A tyrosine on one strand of a DUF2147 domain-containing protein from Acinetobacter is the landmark of this site, with a second tyrosine nearby and loops alongside. The binder is a helical minibinder of 72 residues.

Target sequence: MNNYVKIAVANLLFGLSIQNSFAQDIVGIWQSIDDKTNAPKALIEIKKDASGEYSGTIIKVTPSAGYKPQELCTKCTGSLKNKPILGMTIFSKVKEVKPNQFGNGYIVDPLSGKYYKINIKLSSNGNNIRVHGYIGIQAIGRTQTWVREK

Starting binder: MSVREKILAAMEEMERLLKMAEKKKGKDDFAVQYMRQLLDEQIELYKKGEDPEKQLALAQEALKIHREIMAQ

All structures and effects on binding here are computed judgments of a modelled interface, and none is measured. Every swap is in the binder, and each mutant is compared with the reference, the best design so far.

## L58T

Is L58T predicted to give a stronger binder, a weaker binder or no change? Essentially no change, so the reference stays. In the binder's third helix, Leu58 rests against the target's loop residue Ile137, and threonine does too. Binder Tyr34 loses touch with target Tyr116, apparently at little cost.

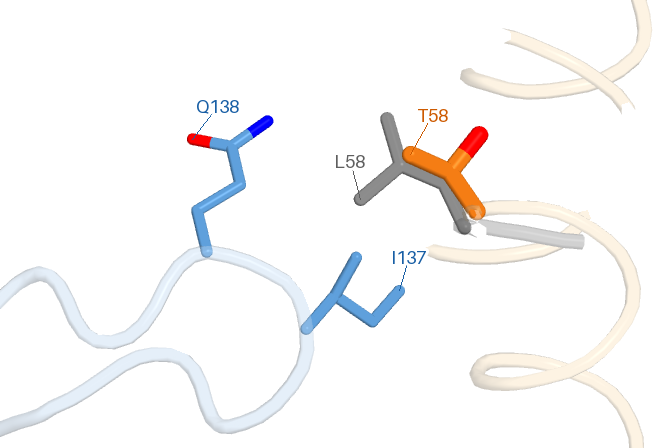
L58T beside target Ile137 and Gln138, with the old side chain gray, the new one orange and target residues blue. Only one of the repeated predictions is pictured each time, with dashes for its possible hydrogen bonds; only those that persist from model to model count as bonds in the text.

## A31F

Does A31F help or harm predicted binding? It harms it badly and is dropped. Ala31, in the binder's second helix, lies against the target's landmark Tyr106. With phenylalanine, the mutant cannot be placed reliably on the target, which suggests a space too tight for a ring.

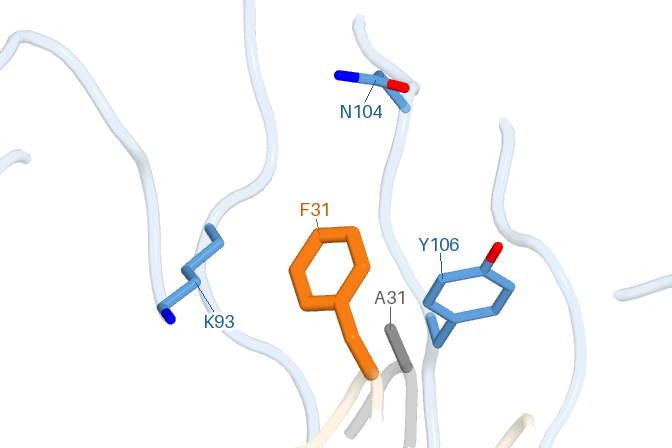
A31F with target Lys93, Asn104 and Tyr106.

## Y34L

After Y34L, how well is the binder predicted to bind? Better than before, and this mutant becomes the reference. Tyr34, in the second helix, reaches across target Tyr106, Tyr115, Tyr116 and Lys117, while leucine meets only Tyr106 and Tyr115.

Elsewhere, binder Phe30 gains target Leu80, and binder Leu38 and Ile65 gain target Ile135, though binder Leu58 and Glu61 leave target Ile137. The more compact hydrophobic side chain may let its neighbors settle closer.

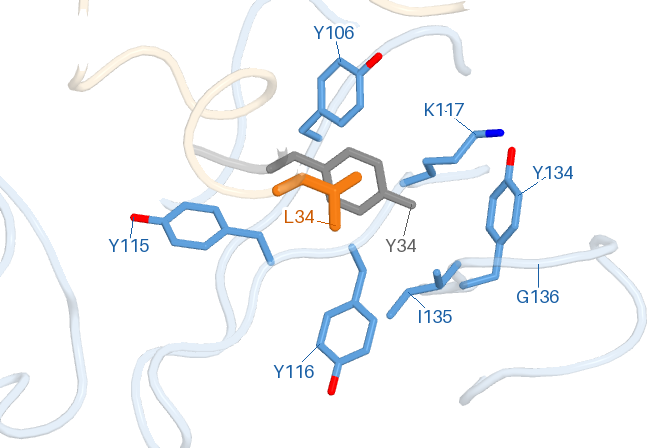
Y34L among target Tyr106, Tyr115, Tyr116, Lys117 and Ile135.

## E41K

What would you expect from E41K? Expect much weaker binding, so the reference holds. Glu41, further along the second helix, forms a salt bridge with target Lys114. The mutant has no dependable bound position, plausibly because the swap turns attraction into repulsion between positive charges.

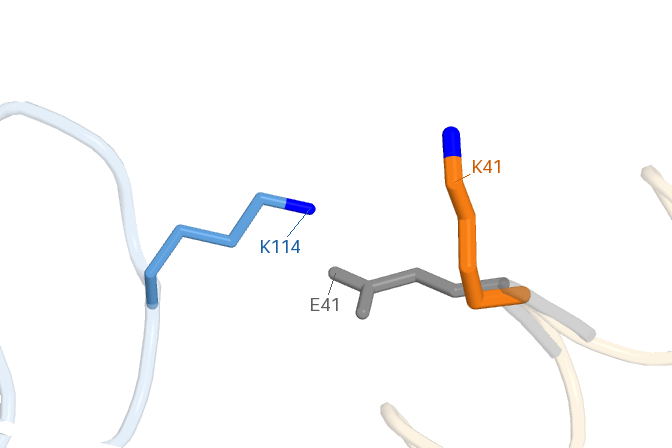
E41K opposite target Lys114.

## A31L

Does A31L help or hurt in the model? It hurts greatly and is set aside. Alanine fits against target Tyr106, but leucine, like phenylalanine, leaves the complex without a trustworthy arrangement. Even a flexible hydrophobic side chain seems too bulky here.

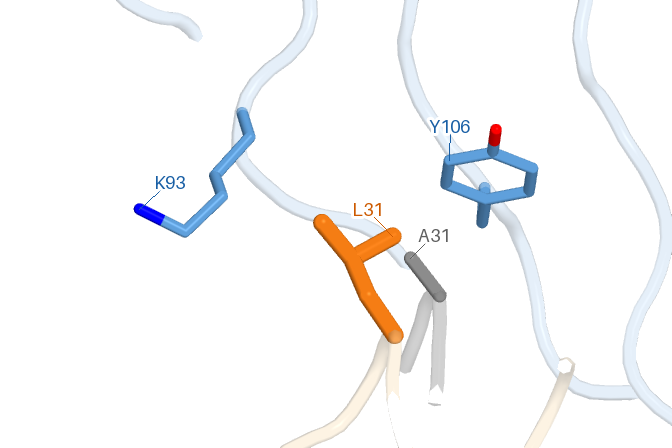
A31L near target Lys93 and Tyr106.

## L58I

Where does L58I fall in the predictions: stronger, weaker or unchanged? Stronger, and it joins Y34L in the reference. Binder Leu58 has no consistent target contact by this point, and isoleucine only grazes target Ile137. So faint a touch does not really explain the gain.

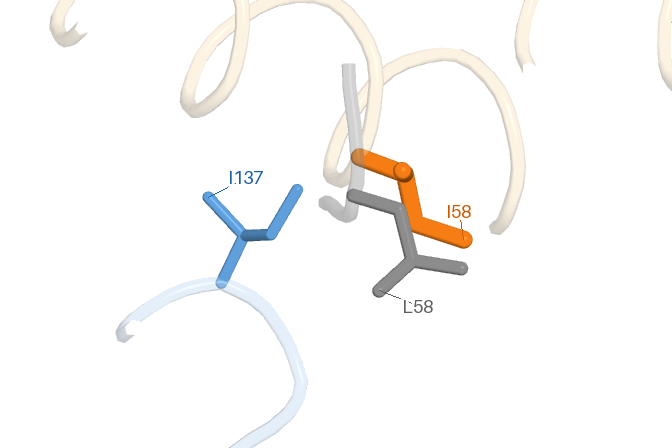
L58I beside target Ile137.

## F30Y+A31F

Put plainly, is F30Y+A31F modelled as helpful or harmful? Very harmful, and neither swap is kept. Binder Phe30, in the second helix, nestles among target Leu80, Ile90, Phe91, Tyr106, Ile107, Val108 and Tyr115, with binder Ala31 next door on Tyr106. No credible binding geometry emerges for the pair. A31F alone had that effect on the starting design, so this mutant says little about F30Y.

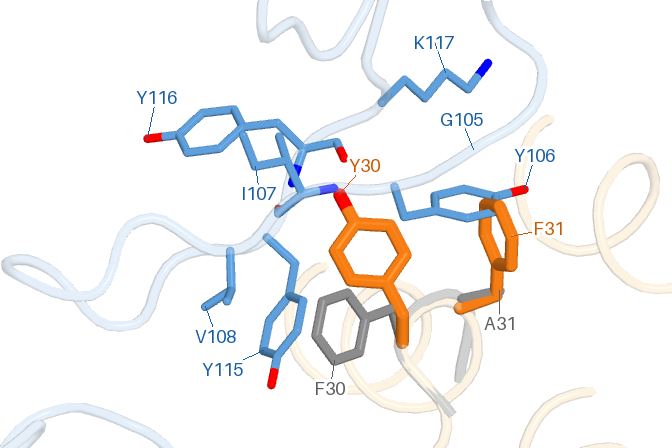
F30Y+A31F laid onto the earlier design's pose, with target Tyr106, Ile107, Val108 and Tyr115.

## F30Y

With F30Y alone, how does predicted binding compare? It is weaker, and Phe30 stays. Tyrosine occupies the same hydrophobic pocket and adds a hydrogen bond to the backbone of target Thr89, but loses target Phe91 and Ile107. The new bond probably cannot repay the cost of burying a hydroxyl and loosening the fit.

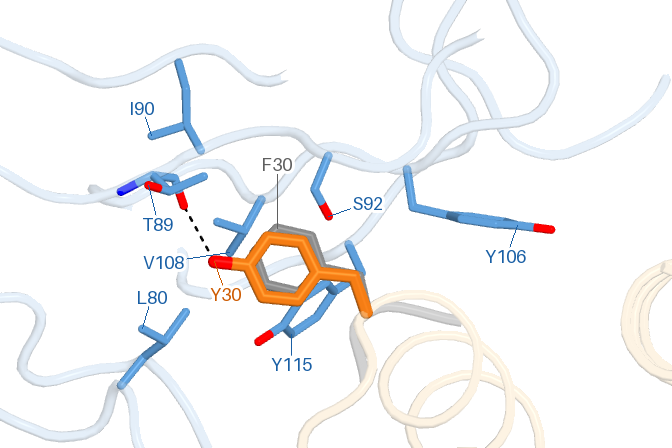
F30Y among target Leu80, Thr89, Ile90, Tyr106, Val108 and Tyr115.

## Q33F

What should you expect if Q33F is applied? Expect far weaker binding, which leaves the reference in place. Gln33, in the second helix, hydrogen-bonds to target Thr77 and leans on target Tyr115. Phenylalanine touches both, plus target Gly78, but cannot make the bond, and binder Ile65 parts from target Lys117. A rigid ring may sit awkwardly against this loop.

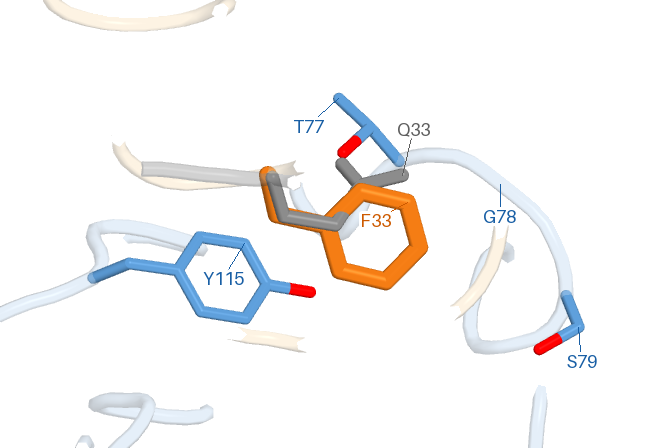
Q33F with target Thr77, Gly78, Ser79 and Tyr115.

## D28Y

Is D28Y computed to help or hurt? It hurts and is not carried forward. Asp28, in the binder loop before the second helix, hydrogen-bonds to both the side chain and the backbone of target Ser79. Tyrosine merely lies against target Gly78 and Ser79, and binder Ile65 again loses target Lys117. Surface contact seems a poor substitute for those bonds.

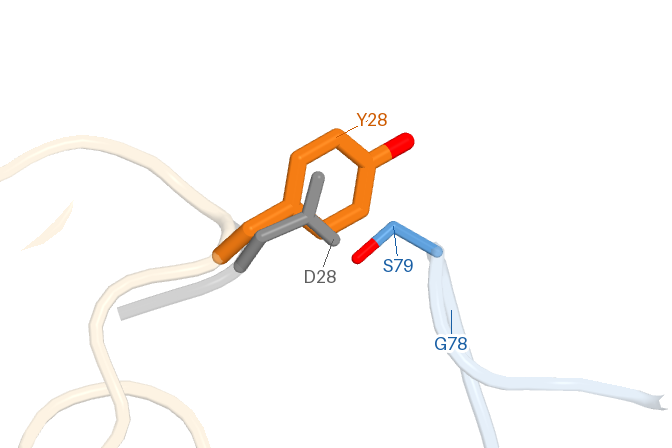
D28Y beside target Gly78 and Ser79.

## F30W

Would you sort F30W as a stronger, weaker or unchanged binder? Much weaker by prediction, so it is discarded. Tryptophan touches the same pocket residues as Phe30, and binder Glu61 gains a hydrogen bond to the backbone of target Ile137. However, binder Asp28 loses its bond to the target's Ser79 side chain, and binder Ile65 and Ile69 leave target Lys117 and Tyr106, respectively. The larger ring may fit only by shifting the rest of the binder.

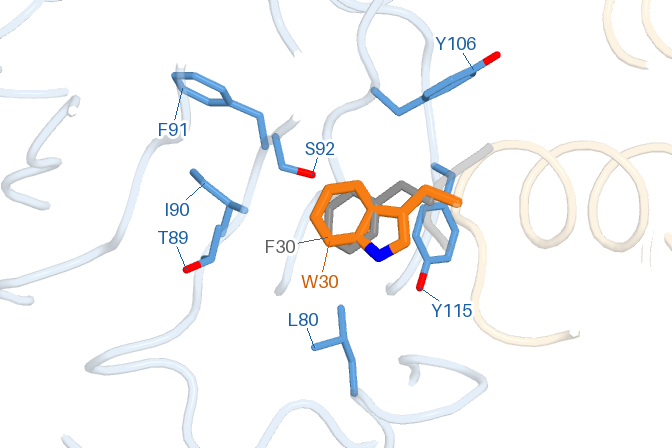
F30W among target Leu80, Ile90, Phe91, Tyr106 and Tyr115.

## L34T

Does the model say L34T helps or harms? It harms considerably, and Leu34 remains. Threonine still meets target Tyr106 and Tyr115, but binder Phe30 loses target Leu80 and Ile107, and binder Gln72 loses its hydrogen bond to Tyr106. A short, polar side chain probably supports this hydrophobic patch poorly, and its branching near the backbone is less suited to a helix.

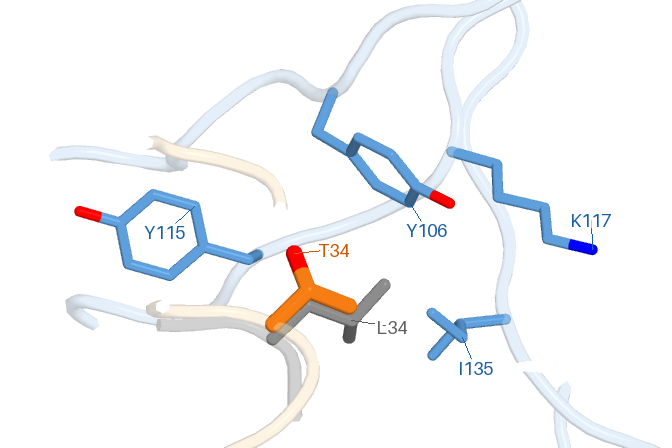
L34T with target Tyr106, Tyr115, Lys117 and Ile135.

## D28L

How well is the binder expected to bind after D28L? Far less well, so the reference is unchanged. Leucine touches target Ser79 without aspartate's hydrogen bonds. Binder Phe30 also loses target Leu80, binder Gln33 its bond to target Thr77, and binder Ile65 its contact with target Lys117. Taken with D28Y, this suggests that aspartate's polar grip steadies the wider interface.

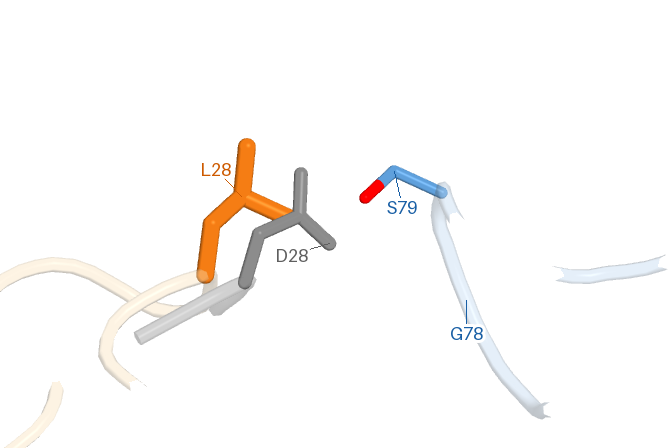
D28L beside target Gly78 and Ser79.

## L34Y+E61K

What would you anticipate for L34Y+E61K? Expect much weaker binding, and neither swap is adopted. Tyrosine at binder position 34 regains target Tyr116 and Lys117, while lysine at 61, in the third helix, touches target Ile137 as glutamate does in the reference. Binder Phe30 and Leu38 lose target Leu80 and Ile135, respectively, and binder Asp28 loses its bond to the backbone of target Ser79. This partly reverses the gains seen with Y34L, but the share due to E61K is unknown.

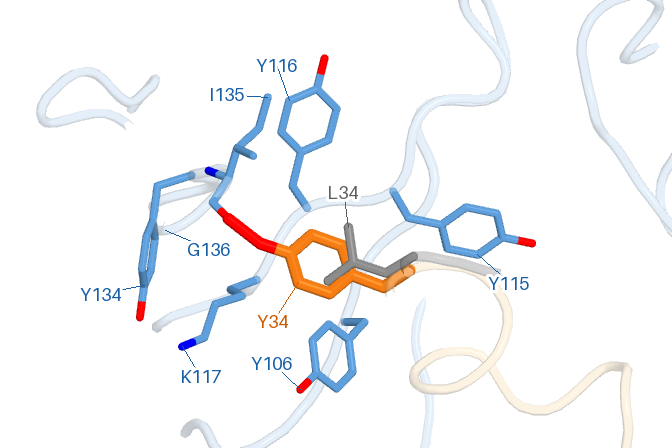
The L34Y swap among target Tyr106, Tyr115, Tyr116, Lys117 and Ile135.

## L34P+E61L

Does L34P+E61L help or hurt the modelled binding? It hurts severely and goes no further. In the reference, binder Leu34 contacts both target tyrosines and binder Glu61 contacts target Ile137, whereas the mutant finds no convincing placement. Proline inside a helix is a likely cause because it breaks backbone hydrogen bonding, though neither swap is tried alone.

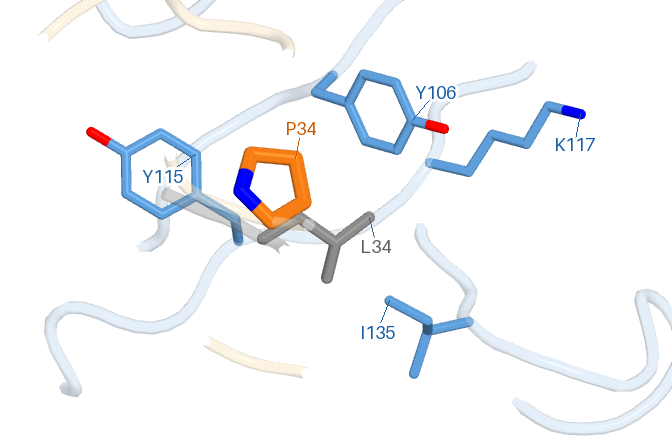
The L34P swap with target Tyr106, Tyr115, Lys117 and Ile135.

## Q33M+A62V

Which prediction fits Q33M+A62V: stronger binder, weaker binder or no change? Stronger binder, and both swaps enter the reference. Methionine gives up Gln33's hydrogen bond but lies against target Thr77 and Tyr115. Position 62, in the binder's third helix, makes no lasting target contact as alanine or valine. Binder Asp28 loses its bond to the backbone of target Ser79 but keeps the one to its side chain.

Methionine may mold to the surface better than phenylalanine, and valine may alter the binder's own packing, but neither can be credited separately. The bond to Thr77 appears dispensable, so its loss alone is unlikely to explain Q33F.

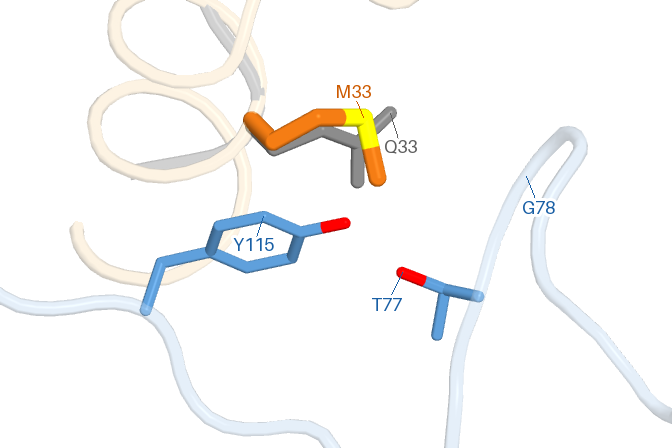
The Q33M swap with target Thr77, Gly78 and Tyr115.

## What this target wants

The best design carries Q33M+Y34L+L58I+A62V. It has a confidently modelled interface and is predicted to bind far better than the start.

Final binder: MSVREKILAAMEEMERLLKMAEKKKGKDDFAVMLMRQLLDEQIELYKKGEDPEKQLAIAQEVLKIHREIMAQ

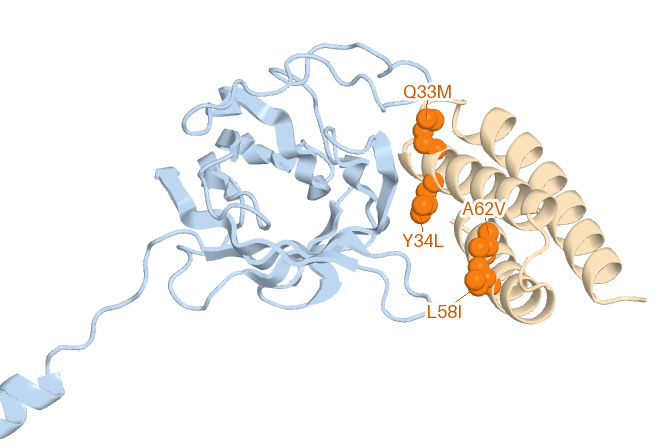
The final complex, with the target pale blue, the binder pale orange and side chains that differ from the start as orange spheres.

The predictions favor a closely fitted hydrophobic face on the binder's second helix: phenylalanine at 30 in the pocket beside target Tyr106 and Tyr115, a small alanine at 31, and leucine at 34 against both tyrosines. They also favor isoleucine at 58, and methionine at 33 together with valine at 62, for less certain reasons.

Around that core, they favor aspartate at binder position 28 to hydrogen-bond with target Ser79, and glutamate at 41 to pair with target Lys114. The final model also has salt bridges from binder Asp29 to target Lys93 and binder Glu68 to target Lys117, and a bond from binder Gln37 to the backbone of target Tyr115, though no swap probes these positions.

The predictions argue against bulk at binder position 31, larger or more polar rings at 30, phenylalanine at 33, tyrosine, threonine and probably proline at 34, leucine or tyrosine at 28, and a positive charge facing target Lys114.